Engineer: The target is a Uma2 family endonuclease from Capillibacterium thermochitinicola, or possibly one domain of it. Its site combines a helical stretch with neighbouring strands and loops, and the design is a 66-residue minibinder that faces it with two helices.

Target sequence: MANKFSSWFEGKKCFPLALPLDVTLYKEGKPNVVQPDLLVICDQENIKEDDTYMGTPTLVVEILSEKTRSRDLIKKLDLYMQSGVEEYWIVNPFAEEITVYWFKEREIENSTTFKKGERAASFVFPGLGIDVNAVFG

Starting binder: MSRRERRAADRVSLDRQLRTLDTFIRHRARDGADASEADLRAFRRSWLEALAEEFPVFADEVRRLI

Predicted structure:
Amino acid sequence: MANKFSSWFEGKKCFPLALPLDVTLYKEGKPNVVQPDLLVICDQENIKEDDTYMGTPTLVVEILSEKTRSRDLIKKLDLYMQSGVEEYWIVNPFAEEITVYWFKEREIENSTTFKKGERAASFVFPGLGIDVNAVFG
Amino acid sequence: MSRRERRAADRVSLDRQLRTLDTFIRHRARDGADASEADLRAFRRSWLEALAEEFPVFADEVRRLI
């Protein structure tokens, strides 16, 4: 997944990061720190000299694990939507699905779930996508 | 922040998150996910239980929605 994102964003304003990075996002005036599995940054001016990122990523990817509770998934969806993230990908290796949420004006504008045999596609970045078979093998 | 102000802020936050839940359930049911009606009810219940824990002042109201 990270390689496909890196290729697609080559030479573009925005860029992906797949390294663990603390991201501070605000919901209702309160800070929440997360480490997304992959994010797309379009506001490079908010990366500090010590590589601390204090901005809001445009796109976030989270890969579910056995430790993920439904409550944690719900809280992350609400946080990303309310903090100004525009697109959120939930990669579910147990169902072998990728769900893509498009947030607009802090609401769910649209969503689509992609299964094996389909190509998961971004709402915010036309042409960005990944073969679901390539994610799950 | 006073108790009155905290209660008012919690009311606003709870109402917004209840609307988010409704929106999420509608999209989950229509977005091609492998989610049965029983799965959606269980997910909704889990979300409502989490909200009751987050907002103890409104917990009885929230649990009645289950």
């Amino acid at each position: 997944m990270a390689n496909k994102f890196s290729s697609w964003f080559e030479g573009k304003k925005c860029f992906p990061l797949a390294l663990p990075l603390d991201v501070t996002l605000y919901k209702e005036g309160k800070p929440n720190v997360v480490q997304p599995d992959l994010l797309v940054i379009c506001d490079q001016e908010n990366i500090k000299e010590d590589d601390t990122y204090m901005g809001t990523p445009t796109l976030v990817v989270e890969i579910l694990s056995e430790k993920t509770r439904s409550r944690d998934l719900i809280k992350k969806l609400d946080l990303y939507m309310q903090s100004g993230v525009e697109e959120y990908w939930i990669v579910n290796p147990f169902a072998e699905e990728i769900t893509v949420y498009w947030f607009k004006e802090r609401e769910i504008e649209n969503s689509t779930t992609f299964k094996k045999g389909e190509r998961a596609a971004s709402f915010v970045f036309p042409g960005l996508g990944i073969d679901v078979n390539a994610v799950f093998g | 922040m006073s108790r009155r102000e905290r209660r008012a802020a919690d009311r606003v936050s709870l109402d917004r998150q209840l609307r988010t839940l409704d929106t999420f359930i509608r999209h989950r049911a229509r977005d091609g996910a492998d989610a049965s009606e029983a799965d959606l009810r269980a997910f909704r219940r889990s979300w409502l239980e989490a909200l009751a824990e987050e907002f103890p002042v409104f917990a009885d109201e929230v649990r009645r929605l289950i």

Analyst: All the structures and outcomes here are model-based predictions, untested by experiment. Each trial is compared with the parent sequence, meaning the best design up to that point.

Engineer: Binder Leu51, in helix 2, has no steady contact with the target. Determine whether predicted binding rises after p.Leu51Met.

Analyst: No, it falls, so Leu51 stays. The variant cannot be placed on the target with confidence, which leaves no contacts to explain the loss.

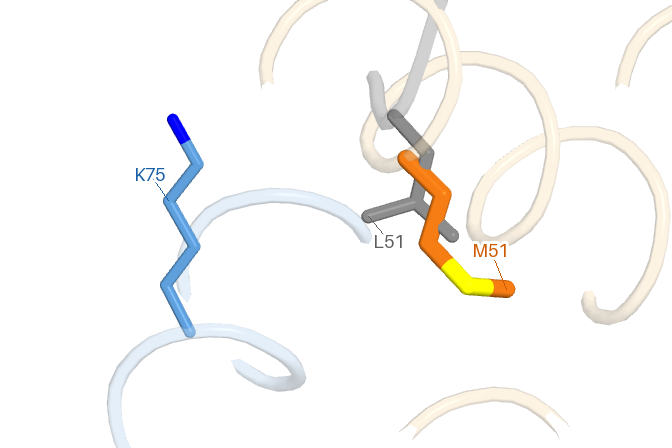
The p.Leu51Met substitution near target Lys75, with the old side chain gray, the new one orange and target residues blue. In every panel, a dashed line is a polar contact in that particular model; only those that persist from model to model count as bonds in the text.

Engineer: Binder Ser46, in helix 2, only grazes target Ser70 and Arg71. Can you tell me whether p.Ser46Glu improves or worsens binding?

Analyst: It improves predicted binding, and Glu46 enters the parent sequence. Glutamate rests against target Ser70 and hydrogen-bonds to it. Its longer reach probably helps, as may a negative charge near target Arg71. Elsewhere, binder Arg30 and Asp31 gain hydrogen bonds to the target backbone.

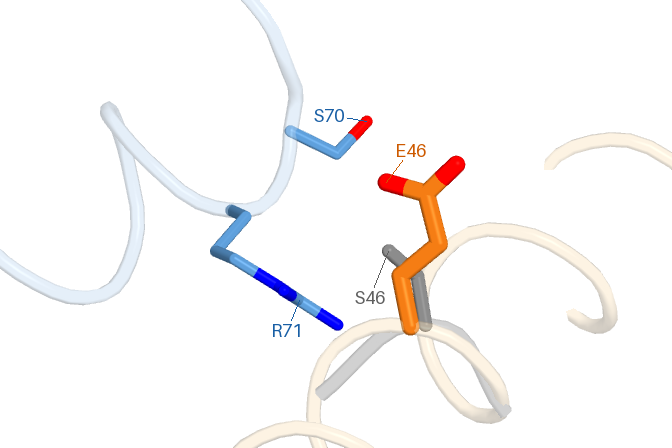
The p.Ser46Glu substitution with target Ser70 and Arg71.

Engineer: Binder His27, in helix 1, lies against target Asn110 and hydrogen-bonds to Ser111. Quick question: does p.His27Tyr make it bind better?

Analyst: No, predicted binding stays about the same, and His27 remains. Tyrosine touches target Ile108 and Asn110 but lacks the bond to Ser111, so added packing may offset a lost polar contact.

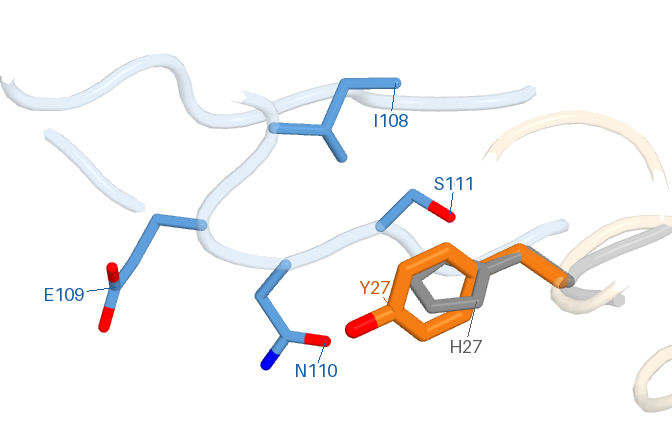
The p.His27Tyr substitution with target Ile108, Asn110 and Ser111.

Engineer: Binder Asp31, in helix 1, hydrogen-bonds to the side chain and backbone of target Thr113, while its own backbone bonds to target Lys115. Gain, loss or no change from p.Asp31Ser?

Analyst: A predicted loss, so Asp31 stays. Serine still bonds to target Thr113, but the Lys115 link goes, as does the bond from binder Arg30 to target Ser111. Aspartate seems to support the wider network along this strand better.

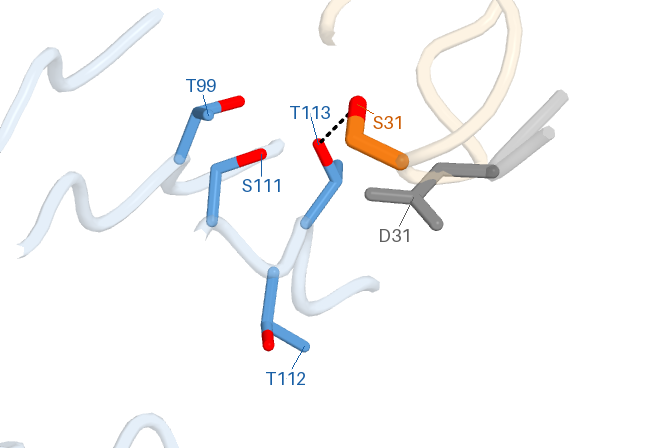
The p.Asp31Ser substitution with target Ser111, Thr112 and Thr113.

Engineer: Binder Glu54, in helix 2, just brushes target Lys27. Determine whether predicted binding rises after p.Glu54Asp.

Analyst: No, it falls, and the substitution is dropped. Aspartate barely reaches target Lys75, and contacts with target Leu73 and Lys115 disappear elsewhere. The charge is unchanged, so length may matter, though such faint local contacts explain little.

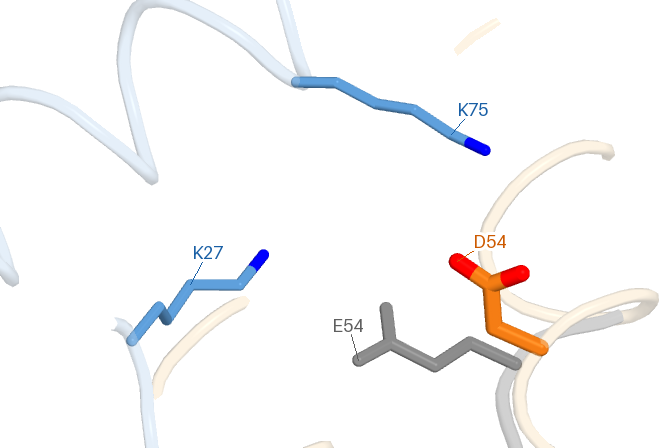
The p.Glu54Asp substitution with target Lys27 and Lys75.

Engineer: Binder Glu46 touches target Ser70 and hydrogen-bonds to it. Does p.Glu46Asn improve or worsen binding?

Analyst: It worsens modelled binding, so Glu46 is kept. Asparagine still touches target Ser70 but makes no hydrogen bond. With serine also inferior here, the position appears to favor glutamate's reach, its charge, or both.

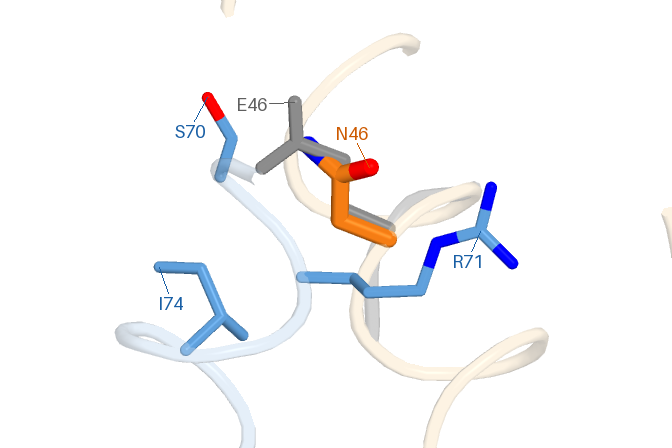
The p.Glu46Asn substitution with target Ser70, Arg71 and Ile74, the old binder overlaid on the new pose.

Engineer: Binder Ala33, in the loop between the helices, sits against target Thr113. Does p.Ala33Leu make the binder hold on better?

Analyst: No, it is predicted to bind worse, and Ala33 stays. Leucine still meets target Thr113, but binder Asp31 loses its packing there and its bond to that residue's backbone. The extra bulk may disturb its neighbours, at a cost that a new salt bridge from binder Arg28 to target Glu97 does not repay.

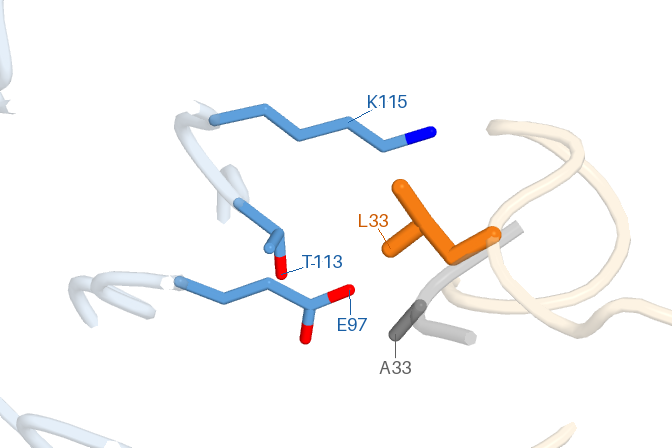
The p.Ala33Leu substitution with target Glu97, Thr113 and Lys115.

Engineer: Binder Phe24, in helix 1, presses against target Leu77 and Tyr101. Gain, loss or no change from p.Phe24Val?

Analyst: A large predicted gain, and Val24 joins the parent sequence. Valine itself only skims target Tyr101 and Ile108. However, binder Gln17 gains a hydrogen bond to target Asp78, binder His27 one to the backbone of target Ser111, and binder Arg28 a salt bridge to target Glu97. Removing the ring plausibly lets the helix settle better, so a residue with good-looking contacts can still be too big.

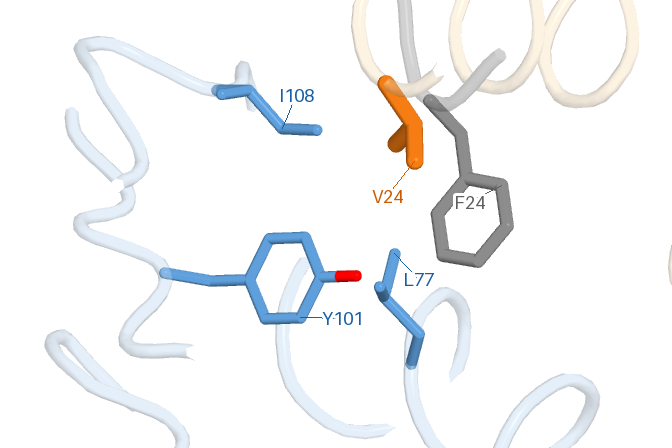
The p.Phe24Val substitution with target Leu77, Tyr101 and Ile108.

Engineer: Binder Trp47, in helix 2, leans on target Ile74 and Leu77. Determine whether predicted binding rises after p.Trp47Gln.

Analyst: Yes, it rises, and Gln47 is carried forward. Glutamine keeps contact with target Ile74 and hydrogen-bonds to the backbone of Ser70. Binder Gln17 and Thr20 now meet target Ile74, and Thr20 also reaches target Leu77. The slimmer side chain may let helix 1 close onto this hydrophobic patch, although some polar links to the strands are lost.

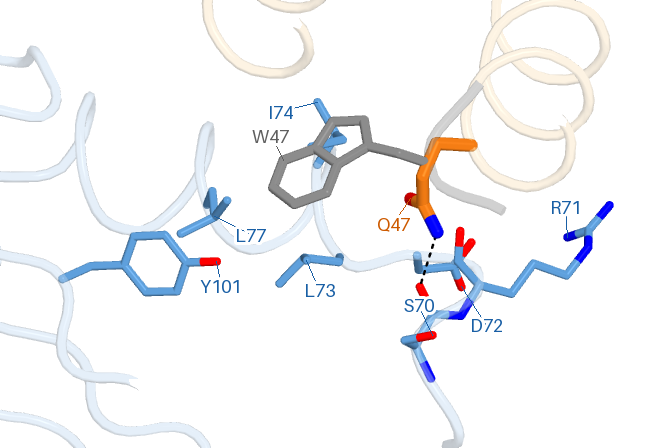
The p.Trp47Gln substitution with target Ser70, Ile74 and Leu77.

Engineer: In this parent sequence, binder His27 still touches target Asn110 and bonds to Ser111. Can you tell me whether p.His27Tyr improves or worsens binding here?

Analyst: Neither; the prediction looks neutral, so His27 remains. Tyrosine lies along target Ile108, Asn110 and Ser111 and bonds to the backbone of Glu109. Again it seems to trade one set of contacts for another of similar worth.

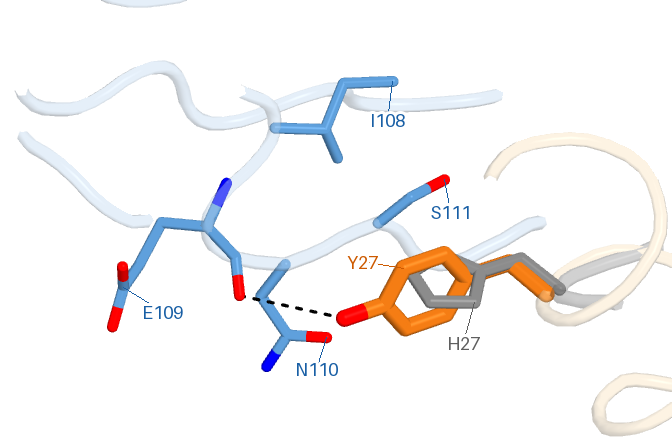
The p.His27Tyr substitution with target Ile108, Glu109, Asn110 and Ser111.

Engineer: Binder Asp34, in the loop, has no steady target contact. In helix 2, Ala50 touches target Arg71, and Glu54 touches target Lys75. Do p.Asp34Tyr, p.Ala50Gly and p.Glu54Gln together make it bind better?

Analyst: Yes, predicted binding goes up, and all three enter the parent sequence. Tyr34 has no steady partner, Gly50 hardly reaches target Arg71, and Gln54 still touches target Lys75. Polar links to target Glu97, Asn110 and Lys115 return elsewhere. Removing negative charge near target Glu97 might help, but no single substitution can be given the credit.

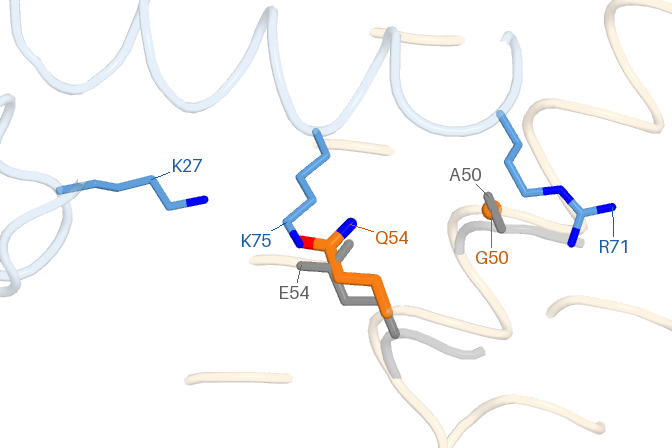
The p.Glu54Gln and p.Ala50Gly substitutions with target Lys27, Arg71 and Lys75.

Engineer: Binder Leu21, in helix 1, rests on target Ile74. Gain, loss or no change from p.Leu21Asn?

Analyst: No real change in the prediction, and Leu21 stays. Asparagine also rests on target Ile74, which suggests this contact does not require a strongly hydrophobic side chain.

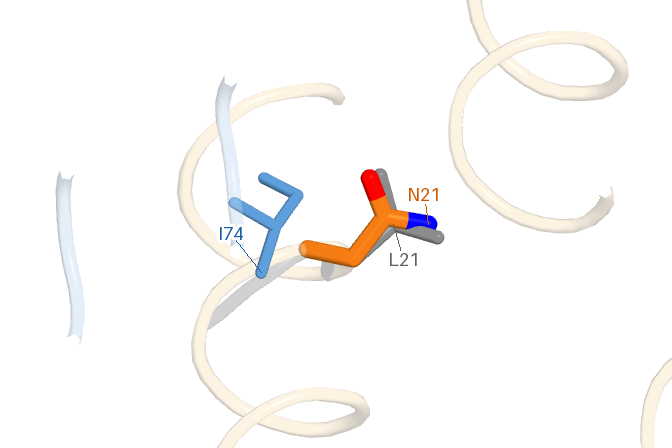
The p.Leu21Asn substitution with target Ile74.

Engineer: Binder Phe43, in helix 2, contacts target Leu73. Determine whether predicted binding rises after p.Phe43Thr.

Analyst: No, it stays flat, so Phe43 is retained. Threonine makes no lasting target contact, while other contacts shift: binder Arg28 gains a bond to target Thr99, and binder Gln47 loses one to target Ser70. The ring appears dispensable, perhaps because such changes balance out.

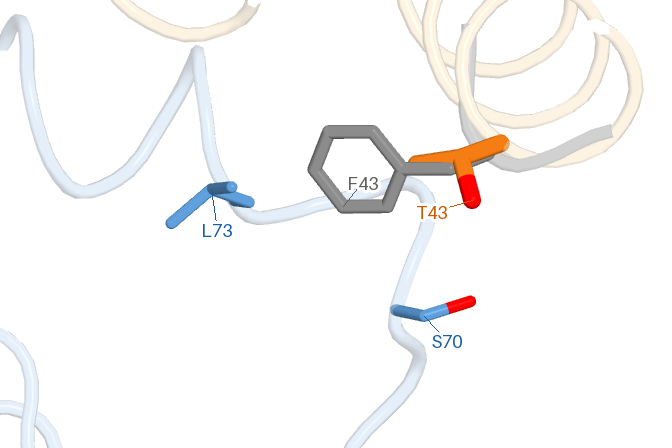
The p.Phe43Thr substitution with target Ser70 and Leu73.

Engineer: Binder Glu49, in helix 2, is in marginal contact with target Arg71. Does p.Glu49Asp improve or worsen binding?

Analyst: Neither; it is predicted to be neutral, and Glu49 stays. Aspartate keeps both the charge and the faint contact, so length probably matters little here.

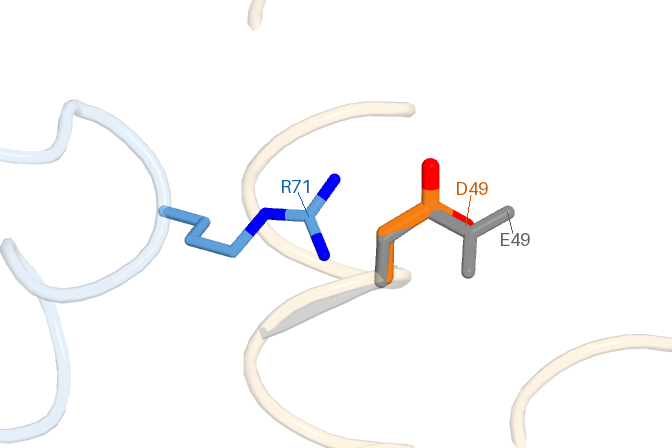
The p.Glu49Asp substitution with target Arg71.

Engineer: Binder Gln17, in helix 1, lies against target Ile74 and Asp78 and hydrogen-bonds to the latter. Quick question: does p.Gln17Ile make it bind better?

Analyst: No, computed binding is worse, so Gln17 stays. Isoleucine touches both residues, but its side chain cannot donate a hydrogen bond. Covering a carboxylate without offering it a partner is a likely cost. The salt bridge from binder Arg28 to target Glu97 also goes.

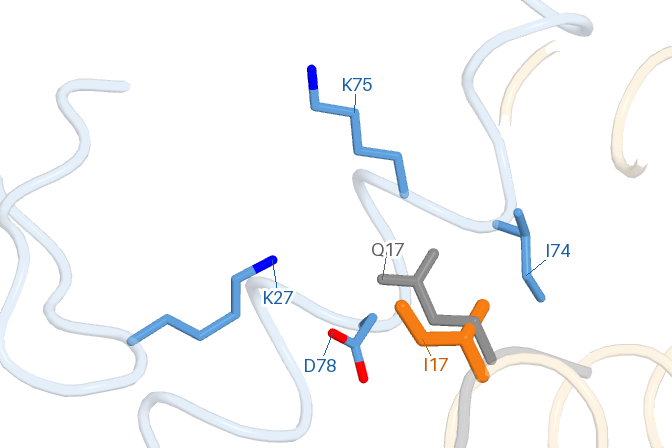
The p.Gln17Ile substitution with target Ile74 and Asp78.

Engineer: Binder Thr23, in helix 1, sits on target Ile108. Gain, loss or no change from p.Thr23Ala?

Analyst: A predicted loss, and Thr23 is kept. Alanine scarcely reaches target Ile108, and helix 1 loses contacts with target Leu77, Glu97 and Asn110. Threonine's branched side chain probably fills a space that helps position the helix.

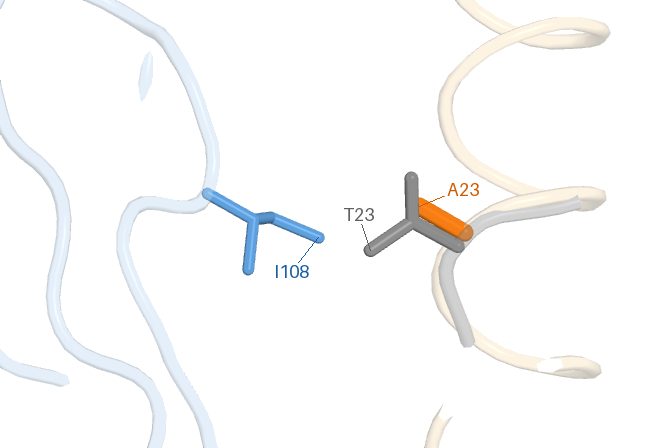
The p.Thr23Ala substitution with target Ile108.

Engineer: Binder Arg16, in helix 1, forms salt bridges with target Glu28 and Asp78, touches Gln82, and lies near the like charge of target Lys27. Determine whether predicted binding rises after p.Arg16Lys.

Analyst: No, it stays flat, and Arg16 remains. Lysine instead forms a salt bridge with target Glu107 and bonds to the backbone of target Arg106. A positive side chain here can apparently find comparable partners in either direction.

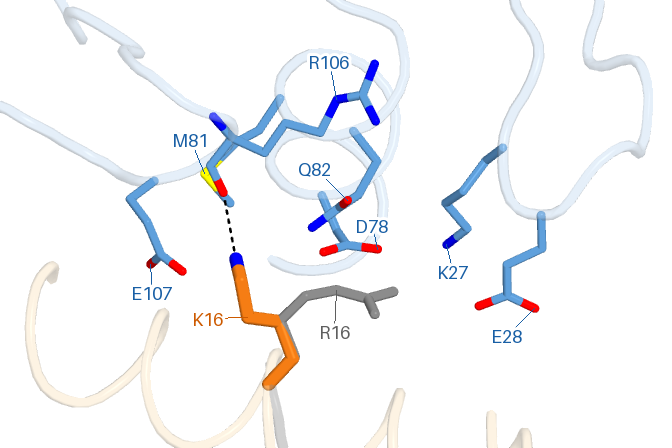
The p.Arg16Lys substitution with target Glu28, Asp78, Arg106 and Glu107.

Engineer: Which design comes out best overall?

Analyst: The one carrying p.Phe24Val, p.Asp34Tyr, p.Ser46Glu, p.Trp47Gln, p.Ala50Gly and p.Glu54Gln. It is predicted to bind far better than the starting binder, and its interface is modelled with confidence.

Final binder: MSRRERRAADRVSLDRQLRTLDTVIRHRARDGAYASEADLRAFRREQLEGLAEQFPVFADEVRRLI

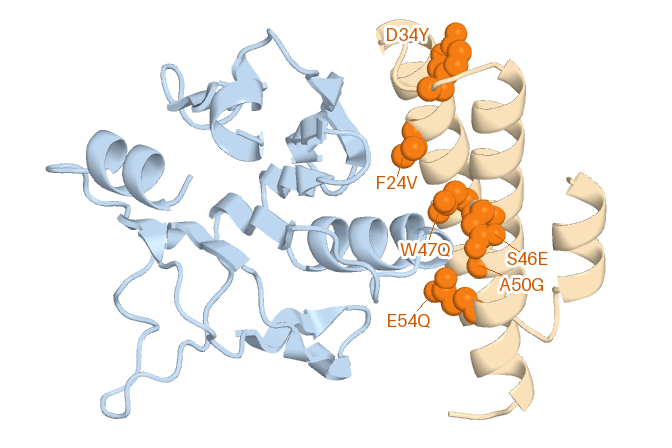
The final complex, with the target pale blue, the binder pale orange and side chains that differ from the start as orange spheres.

Engineer: What does this target want from a binder?

Analyst: The predictions favor moderately sized side chains around the hydrophobic patch of target Leu73, Ile74 and Leu77. Binder Gln17, Thr20, Leu21, Val24, Gln47 and Leu51 gather around target Ile74, while binder Thr23 covers target Ile108. Valine is strongly preferred to phenylalanine at 24, and glutamine plainly to tryptophan at 47.

Around that patch, they favor polar groups that reach a partner: binder Gln17 to target Asp78, binder Gln47 to target Ser70, and binder Glu46 and Glu53 to target Arg71, with which both form salt bridges in the final model. Binder His27, Arg30 and Asp31 hydrogen-bond along the target strand from Asn110 to Thr113, and binder Arg28 pairs with target Glu97. Binder position 16 accepts arginine or lysine, and 21, 27, 43 and 49 tolerate the alternatives tried.

On the binder, the predictions argue against restoring the large rings at 24 and 47, enlarging Ala33 to leucine, replacing Gln17 with isoleucine or Leu51 with methionine, and shortening the side chains at 23, 31, 46 or 54.